# A helical minibinder against a RES domain protein

The surface this binder covers is rich in arginines, with exposed tryptophans and other nonpolar side chains lying among them, mostly on strands and loops. It belongs to a RES domain-containing protein from Alphaproteobacteria, and the 70-residue minibinder lays two helices across it.

Target sequence: MNSYETFAGVDAFQKFSREVALCRRYLRSPGSERFLRAVAATCEERLRPVAAGETFWRAQIGHGWVHDTEAGRRMRGPHPETRMKPLPDRASEGRINPKGIPCLYFATTREVAMSEVRPWIGSFVSVGRFQTTRGLIVADCSLLHDYVARVAEHPSPAEIEKIVWANIDRAFSRPVTRSDDTAEYAATQVLAELFRAEGYDGVMYGSALSANGKNVALFDLGCAEQVDSAVFTVRRASFEFDEVAP

Starting binder sequence: SEFEDYQDYFMEHMKSYIESIEEIMQEMMKSGGKDAEEYMEMIEDTLEEMMGLMKQMMEIMEMFMKKASQ

The predicted pose of the binder on its target:
Amino acid sequence: MNSYETFAGVDAFQKFSREVALCRRYLRSPGSERFLRAVAATCEERLRPVAAGETFWRAQIGHGWVHDTEAGRRMRGPHPETRMKPLPDRASEGRINPKGIPCLYFATTREVAMSEVRPWIGSFVSVGRFQTTRGLIVADCSLLHDYVARVAEHPSPAEIEKIVWANIDRAFSRPVTRSDDTAEYAATQVLAELFRAEGYDGVMYGSALSANGKNVALFDLGCAEQVDSAVFTVRRASFEFDEVAP
Amino acid sequence: SEFEDYQDYFMEHMKSYIESIEEIMQEMMKSGGKDAEEYMEMIEDTLEEMMGLMKQMMEIMEMFMKKASQ
């Protein structure tokens, strides 16, 4: 692998992220373009096939109403299918997609899907079970988000690559806590667009809300269709707390 | 800010409940007033669920005000 296809240093992602968030997002510096080439050259190891008919889950707060023929009236049911997918031309931005360009956000488990919408006790949650309509490939950014490195004084190219990918993975899995002028999603949205340009159908990444499940975003709204749905009510919630040291 | 993130969360879900009420009202109008009591019960149930969200908002606001006074 030549020098144009390797990361410049252990802080390559951080430098890239600052530039696209705060300085130049669309017409980037040569340093950021080198970073993207290195991502493209190394993301092959992140290729994860997804079979046709694979199940993913999506949740939304609230519920719909369905006619119950036996009861002769409408009963609480899941949201209608039209409420479970983004509208093609009115997508809100997310970690993977810029505003206006929709994608499908899923979880690999029902528990993660419901937890990601942050319901409260006594609320209703609609859950859709989706199946992929064809075989897909996704970029797996869930491999190193928990990796903690001790940086050697002179890290090897392989060690640099691992540290940089750990930072990329962590950026995809980190909880979103901001709504100010800072473009918190800029770096992950640019990377998702790179993965799409490289021929990936989506991105798989970790969830801060569960160790067992993952998030998956699919770029094409036609890649999955809802095959079943249900409504749940929240009975119990559990939290873990850490003390913040002064 | 953490409070601003919660405000966005609250407004998004309030909008969703308003959409649900609008859908119920549209179905009631299509029925020509048939089953009006049932549709009114559905609206009342939805409003009660919205009150639950508002209660969560108030509790979180109280937490922010309490922390600010410390």
């Amino acid at each position: 692998m030549n020098s144009y296809e390797t990361f410049a240093g252990v802080d390559a992602f951080q430098k890239f992220s600052r530039e696209v968030a705060l300085c130049r997002r669309y017409l980037r510096s040569p340093g950021s373009e080198r970073f993207l080439r290195a991502v493209a050259a190394t993301c092959e190891e992140r290729l994860r096939p997804v079979a046709a008919g694979e199940t993913f889950w999506r949740a939304q707060i609230g519920h719909g109403w369905v006619h119950d023929t036996e009861a002769g009236r409408r009963m609480r049911g899941p949201h209608p299918e039209t409420r479970m997918k983004p509208l093609p031309d009115r997508a809100s931005e997310g970690r993977i997609n810029p505003k206006g360009i929709p994608c499908l956000y899923f979880a690999t488990t029902r528990e993660v899907a419901m937890s990601e919408v942050r319901p409260w006790i006594g609320s209703f949650v609609s859950v859709g079970r989706f199946q992929t309509t064809r075989g897909l490939i996704v970029a797996d950014c869930s491999l190193l988000h928990d990796y903690v490195a001790r940086v050697a004084e002179h890290p090897s190219p392989a060690e640099i690559e691992k540290i940089v990918w750990a930072n990329i993975d962590r950026a995809f899995s980190r909880p979103v806590t901001r709504s100010d002028d800072t473009a918190e999603y800029a770096a992950t949205q640019v990377l998702a667009e790179l993965f799409r340009a490289e021929g990936y159908d989506g991105v798989m990444y970790g969830s801060a809300l569960s160790a067992n499940g993952k998030n998956v975003a699919l770029f094409d709204l036609g890649c999955a269709e809802q095959v079943d749905s249900a409504v749940f009510t929240v009975r119990r919630a559990s939290f873990e707390f850490d003390e913040v040291a002064p | 800010s953490e409070f601003e993130d919660y405000q966005d969360y609250f407004m998004e879900h309030m909008k969703s409940y308003i959409e649900s009420i609008e859908e119920i009202m549209q179905e009631m109008m299509k029925s020509g007033g048939k089953d009006a009591e049932e549709y009114m019960e559905m609206i009342e149930d939805t409003l009660e669920e919205m009150m639950g969200l508002m209660k969560q908002m108030m509790e979180i606001m109280e937490m922010f005000m309490k922390k600010a006074s410390q």

All structures and binding effects here are computed predictions, and none is an experimental measurement. Each round makes one or more changes to the parent, meaning the best binder so far.

## The first helix and its neighbors

Does predicted binding drop in the Glu27Lys variant? Yes, it drops, and the starting design remains the parent. Glu27, on the binder's first helix, has no steady contact with the target, yet with lysine there the complex cannot be placed reliably. No lost contact explains this, though a positive charge may be unwelcome near so many arginines.

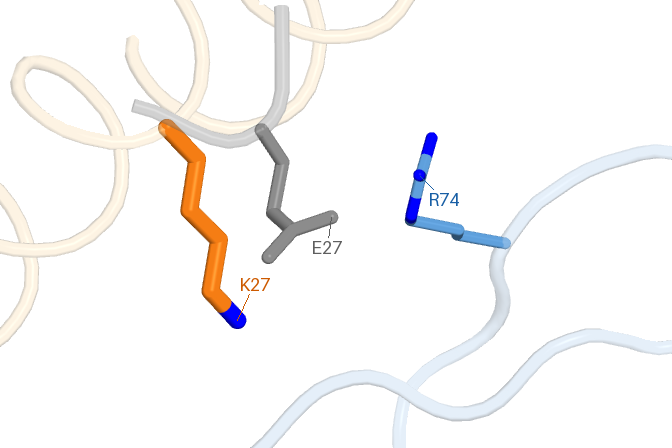
Glu27Lys near target Arg74, with the old side chain in gray, the new one in orange and the target in blue. Throughout, dashed lines are the polar contacts of just the one model drawn; the text counts only contacts that most of the models share.

Do His13Met, Glu23Asp and Glu49Lys together strengthen predicted binding? No, it gets much weaker. In the parent, His13 rests against target Ile61 and Glu23 pairs with target Arg83. Glu49, on the binder's second helix, forms a salt bridge with target Arg76, a hydrogen bond to target His63 and a contact with target Phe124. The variant has no dependable bound structure. Reversing the charge that faces an arginine is a plausible cause, but its effect is not isolated.

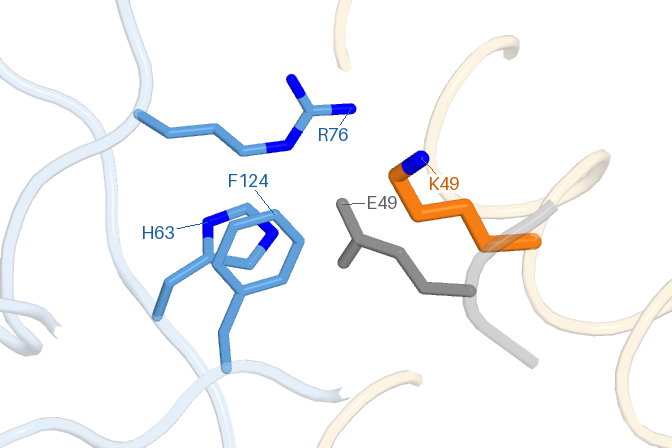
Glu49Lys beside target His63, Arg76 and Phe124.

What happens to predicted affinity with Tyr9Trp? It rises sharply, and this variant becomes the parent. Tyr9, on the binder's first helix, lies against target Arg118 and hydrogen-bonds to its backbone. Tryptophan keeps these interactions, adds a hydrogen bond to the backbone of target Val117 and reaches target Trp120. The broader indole ring probably fills this site better while still offering a hydrogen-bond donor. Elsewhere, binder Tyr17 settles against target Ile61, and binder Asp5 trades its contacts with target Thr177 and Arg178 for a salt bridge with target Arg118.

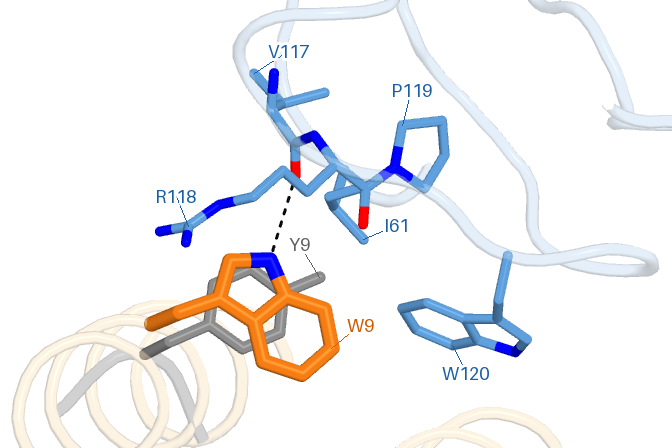
Tyr9Trp among target Ile61, Val117, Arg118, Pro119 and Trp120.

## Around the target's Arg74, Arg76 and Arg83

Would Ser16Asn, Glu19Asp and Glu38Phe help or hurt the modelled interaction? They hurt it badly. On the binder's first helix, Asn16 keeps serine's hydrogen bonding to target Arg83, but the shorter Asp19 loses the salt bridge to that arginine. On the second helix, binder Glu38 lies along target Arg73 and Arg74, holding the latter by both charge and a backbone hydrogen bond. Phenylalanine can do neither and only grazes it. The lost polar contacts probably matter, though the blame cannot be divided.

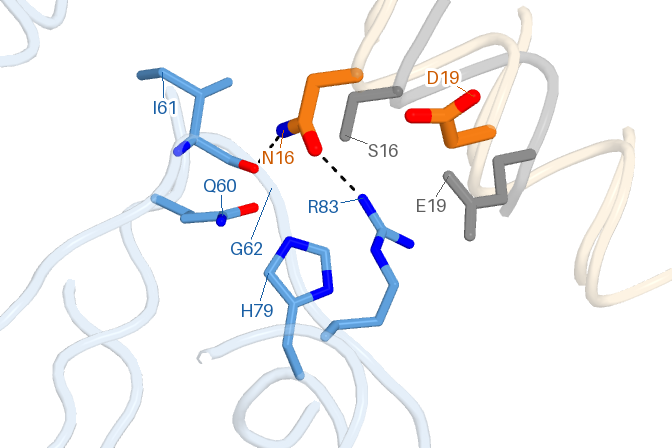
Ser16Asn and Glu19Asp near target Ile61, His79 and Arg83.

In which direction is Glu38His expected to shift affinity? Downward. Histidine still touches target Arg73 and bonds to the backbone of target Arg74, but the salt bridge is gone. Binder Asp35 also loses its salt bridge to target Arg74, and binder Tyr39 its hydrogen bond. This lone change suggests that the glutamate helps hold a whole network around that arginine.

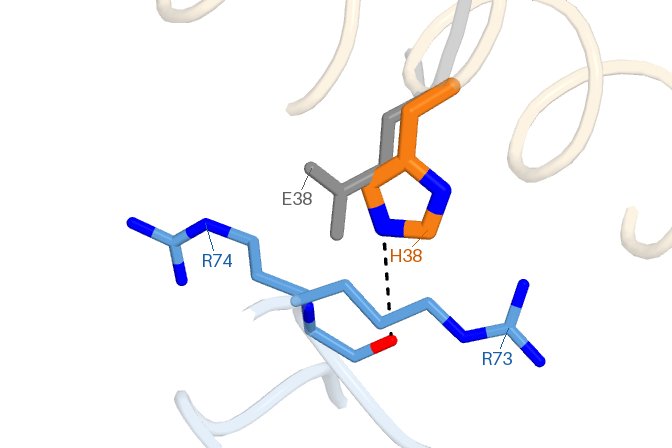
Glu38His beside target Arg73 and Arg74.

Does computed binding drop when Glu38His comes with Thr46Val and Gly52Tyr? Yes, steeply. On the parent's second helix, Thr46 only brushes target Trp65, as Gly52 does target Trp120. The variant's placement is too uncertain to read contacts from. Histidine alone does less harm, so the added changes seem to contribute, perhaps through tyrosine's bulk.

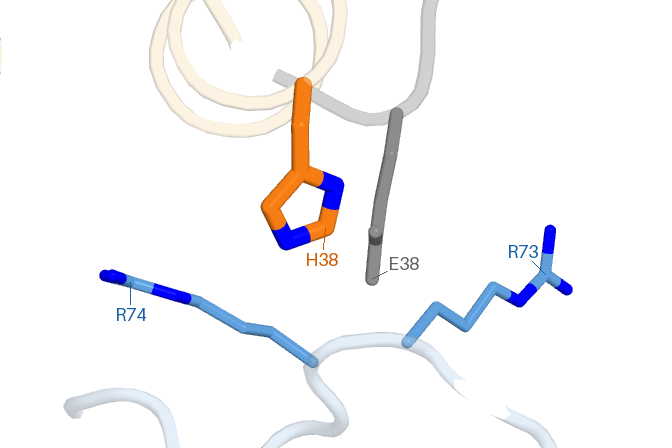
Glu38His, from this combination, with target Arg73 and Arg74.

Do Asp45Leu, Glu49Gln and Leu53Phe strengthen modelled binding? No, it becomes far weaker. On the binder's second helix, Leu45 still meets target Trp65, and Gln49 still meets target His63 and Phe124. Both are neutral, however, so target Arg76 loses its salt bridges to these positions. Binder Phe53 also makes little of leucine's contact with target Trp120. Retaining contact while discarding charge may be a poor trade, although the phenylalanine could share the cost.

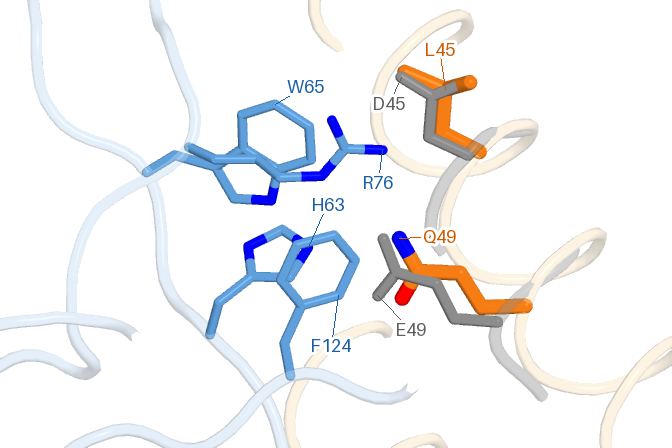
Glu49Gln and Asp45Leu with target His63, Trp65, Arg76 and Phe124.

How does predicted affinity respond to Glu23Trp, Met42Phe and Asp45Tyr? It falls a long way. In the parent, Glu23 and Asp45 pair with target Arg83 and Arg76 respectively, while the binder's flexible Met42 fits against target Trp65 and Arg74. The aromatic replacements remove negative charge and add rigid bulk. Either could hurt, and no trustworthy arrangement emerges to distinguish them.

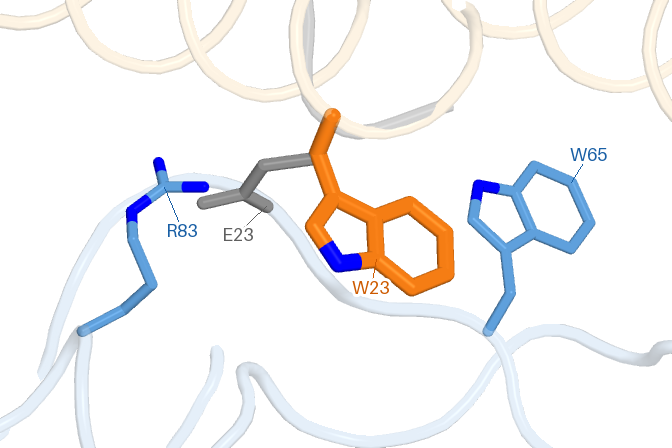
Glu23Trp near target Trp65 and Arg83, with the variant overlaid on the parent's pose.

## The target's loops and the rim of the interface

Would Asp8Tyr help or hurt predicted binding? It hurts. Asp8, on the binder's first helix, scarcely reaches target Arg178, whereas tyrosine lies against both that residue and target Val176. Meanwhile, binder Asp5 loses its salt bridge with target Arg118, and binder Trp9 loses its hydrogen bond to target Val117 and its contact with target Trp120. The new packing appears to displace more useful interactions.

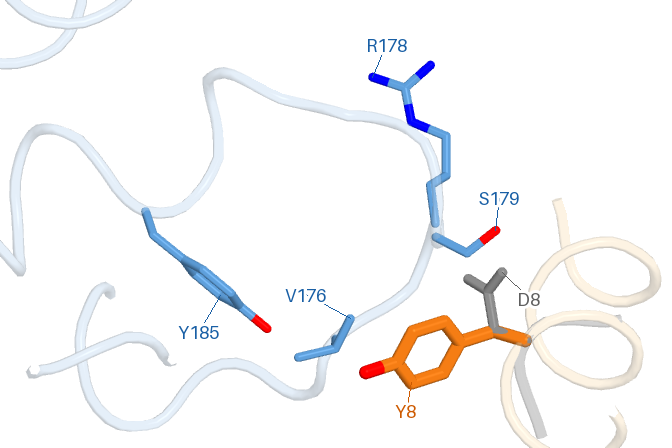
Asp8Tyr near target Val176, Arg178, Ser179 and Tyr185, with the parent overlaid on the new pose.

Which way do Ser1Asp, Glu23His and Glu38Asp move computed affinity? Far downward. Ser1, at the binder's tip, only skims target Thr177 and Arg178, but the binder's Glu23 and Glu38 form salt bridges with target Arg83 and Arg74. Histidine is mostly neutral, and aspartate has less reach than glutamate, so those pairings may suffer. The variant's structure is too uncertain to confirm it.

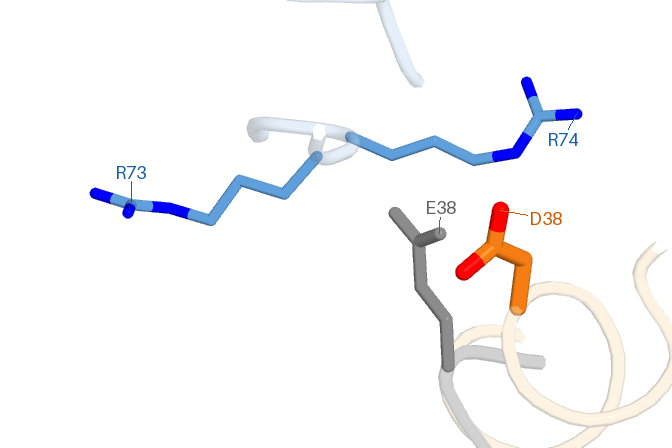
Glu38Asp beside target Arg73 and Arg74.

Does predicted binding drop with Leu53Trp? Yes, it drops greatly. Like leucine, the new side chain rests on target Trp120, and it extends to target Gly122 and Ser123. Yet binder Trp9 loses its hydrogen bond to target Val117, binder Tyr17 its packing against target Ile61, and binder Asp35 its salt bridge with target Arg74. The larger ring probably disturbs the fit across the interface.

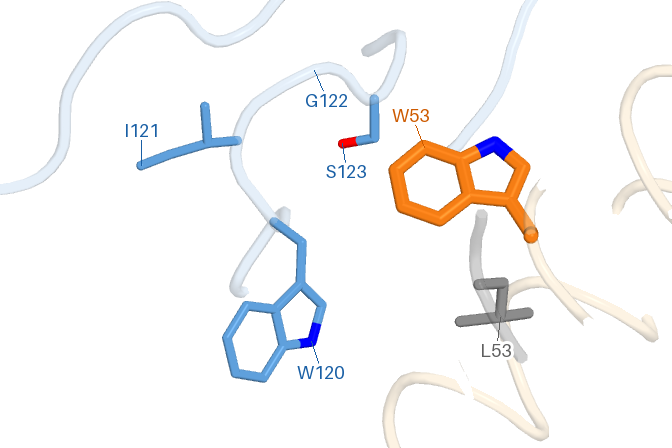
Leu53Trp against target Trp120, Ile121, Gly122 and Ser123.

Do Ser16Glu, Glu23Pro and Asp35Ala strengthen computed binding? No, it weakens severely, and the complex has no reliable geometry. The parent's Ser16 and Glu23 both hold target Arg83, while its Asp35, in the loop between the helices, pairs with target Arg74. Proline and alanine cannot form salt bridges, and proline tends to break a helix. Any of these changes could contribute, and the new acid evidently does not rescue the set.

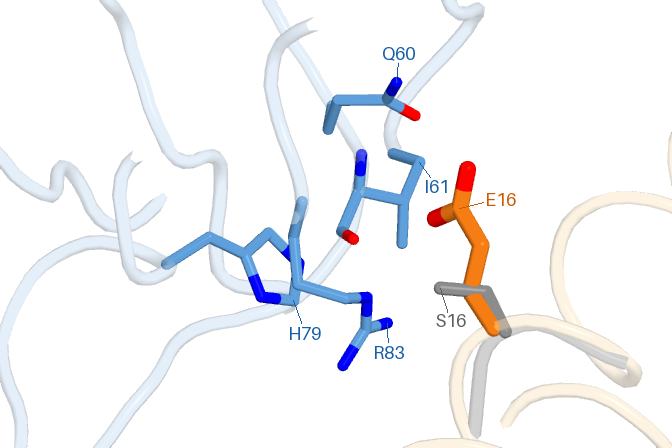
Ser16Glu near target Gln60, Ile61, His79 and Arg83, with the variant overlaid on the parent's pose.

## From the target's Arg118 across to Arg74

What do Asp5Glu, His13Val and Gln56His do to predicted affinity? It rises, and this variant becomes the parent, with Tyr9Trp carried along. Each position keeps its partner: binder Glu5 pairs with target Arg118, binder Val13 sits against target Ile61, and His56 on the binder's second helix meets target Trp120. Binder Tyr17 loosens from target Ile61. These contacts do not explain the gain. Glutamate's reach or valine's nonpolar surface may help, but no change is tested alone.

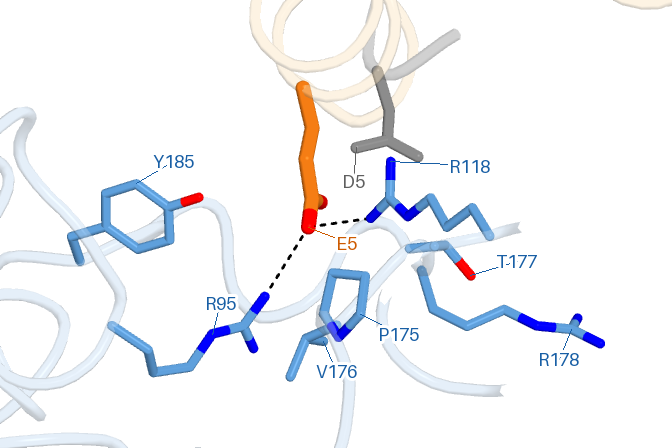
Asp5Glu with target Arg118 and nearby residues including Arg95, Thr177 and Arg178.

Would Glu5Asn, Gly52Leu and Leu53Phe help or hurt the predicted interaction? They hurt it. Neutral Asn5 on the binder gives up the salt bridge with target Arg118, binder Leu52 finds no lasting partner, and binder Phe53 stays against target Trp120. The binder also shifts on the target, so lost charge and added bulk are both possible causes.

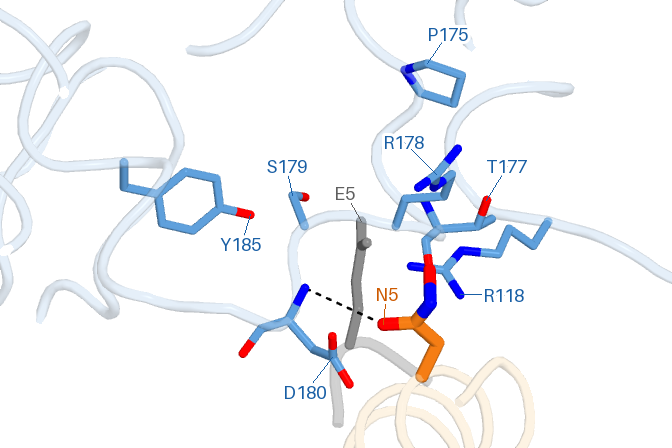
Glu5Asn near target Arg118, Thr177, Ser179 and Asp180.

In which direction do Glu2Gln, Glu38Phe and Gly52Ser shift modelled affinity? Strongly downward. Binder position 2 has no steady partner before or after, and binder Ser52 gains a hydrogen bond to target Trp120. Binder Phe38, however, gives up glutamate's hold on target Arg73 and Arg74, and the salt bridge from binder Asp35 goes too. Damage to this network is the likeliest explanation.

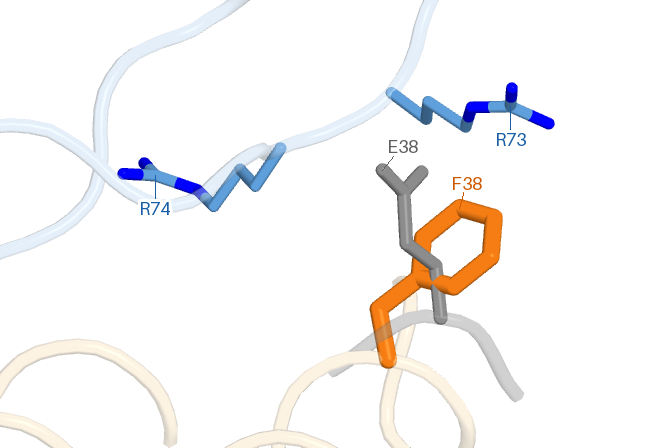
Glu38Phe beside target Arg73 and Arg74.

Does expected binding drop with Glu5Phe, Tyr17Phe and Glu38Phe? Yes, by a wide margin. Binder Phe5 lies against target Arg118 and Thr177 but cannot form a salt bridge, and binder position 17 remains marginal beside target Ile61. Binder Phe38 merely grazes target Gly72, while binder Asp35 and Tyr39 let go of target Arg74. Aromatic rings again seem poor substitutes for acids facing arginines.

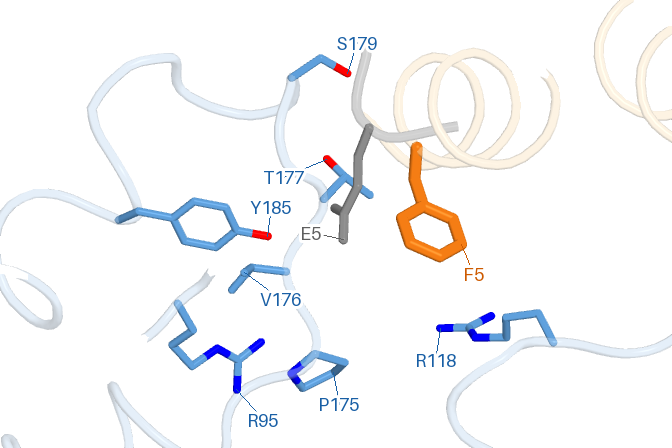
Glu5Phe with target Arg118, Thr177 and surrounding residues.

## The whole interface

The best design carries Asp5Glu, Tyr9Trp, His13Val and Gln56His. It is predicted to bind far better than the start, and its interface is modelled with confidence.

Final binder sequence: SEFEEYQDWFMEVMKSYIESIEEIMQEMMKSGGKDAEEYMEMIEDTLEEMMGLMKHMMEIMEMFMKKASQ

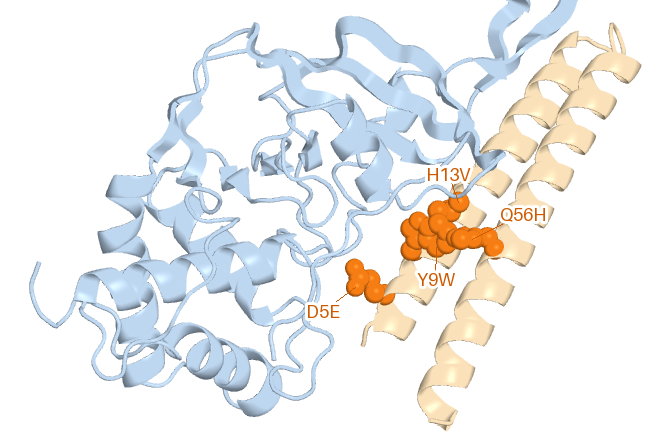
The final complex, with the target in pale blue, the binder in pale orange and the side chains that differ from the start as orange spheres.

The predictions favor a binder that meets the target's arginines with acids. Binder Glu5 serves target Arg118, binder Glu19 and Glu23 serve target Arg83, binder Asp35 and Glu38 serve target Arg74, and binder Asp45 and Glu49 serve target Arg76. Hydrogen bonds from binder Ser16, Ser20 and Tyr39 support these pairings.

Between the charges, they favor tryptophan at binder position 9, the only change shown to help on its own. Moderately sized nonpolar side chains make much of the remaining packing: binder Val13 on target Ile61, binder Ile24 and Met42 on target Trp65, and binder Leu53, alongside His56, on target Trp120.

They disfavor removing the paired acids, especially binder Glu38, and adding lysine near this positive surface. Large rings at binder positions 8 and 53 are also best avoided, since the contacts they add come with losses elsewhere.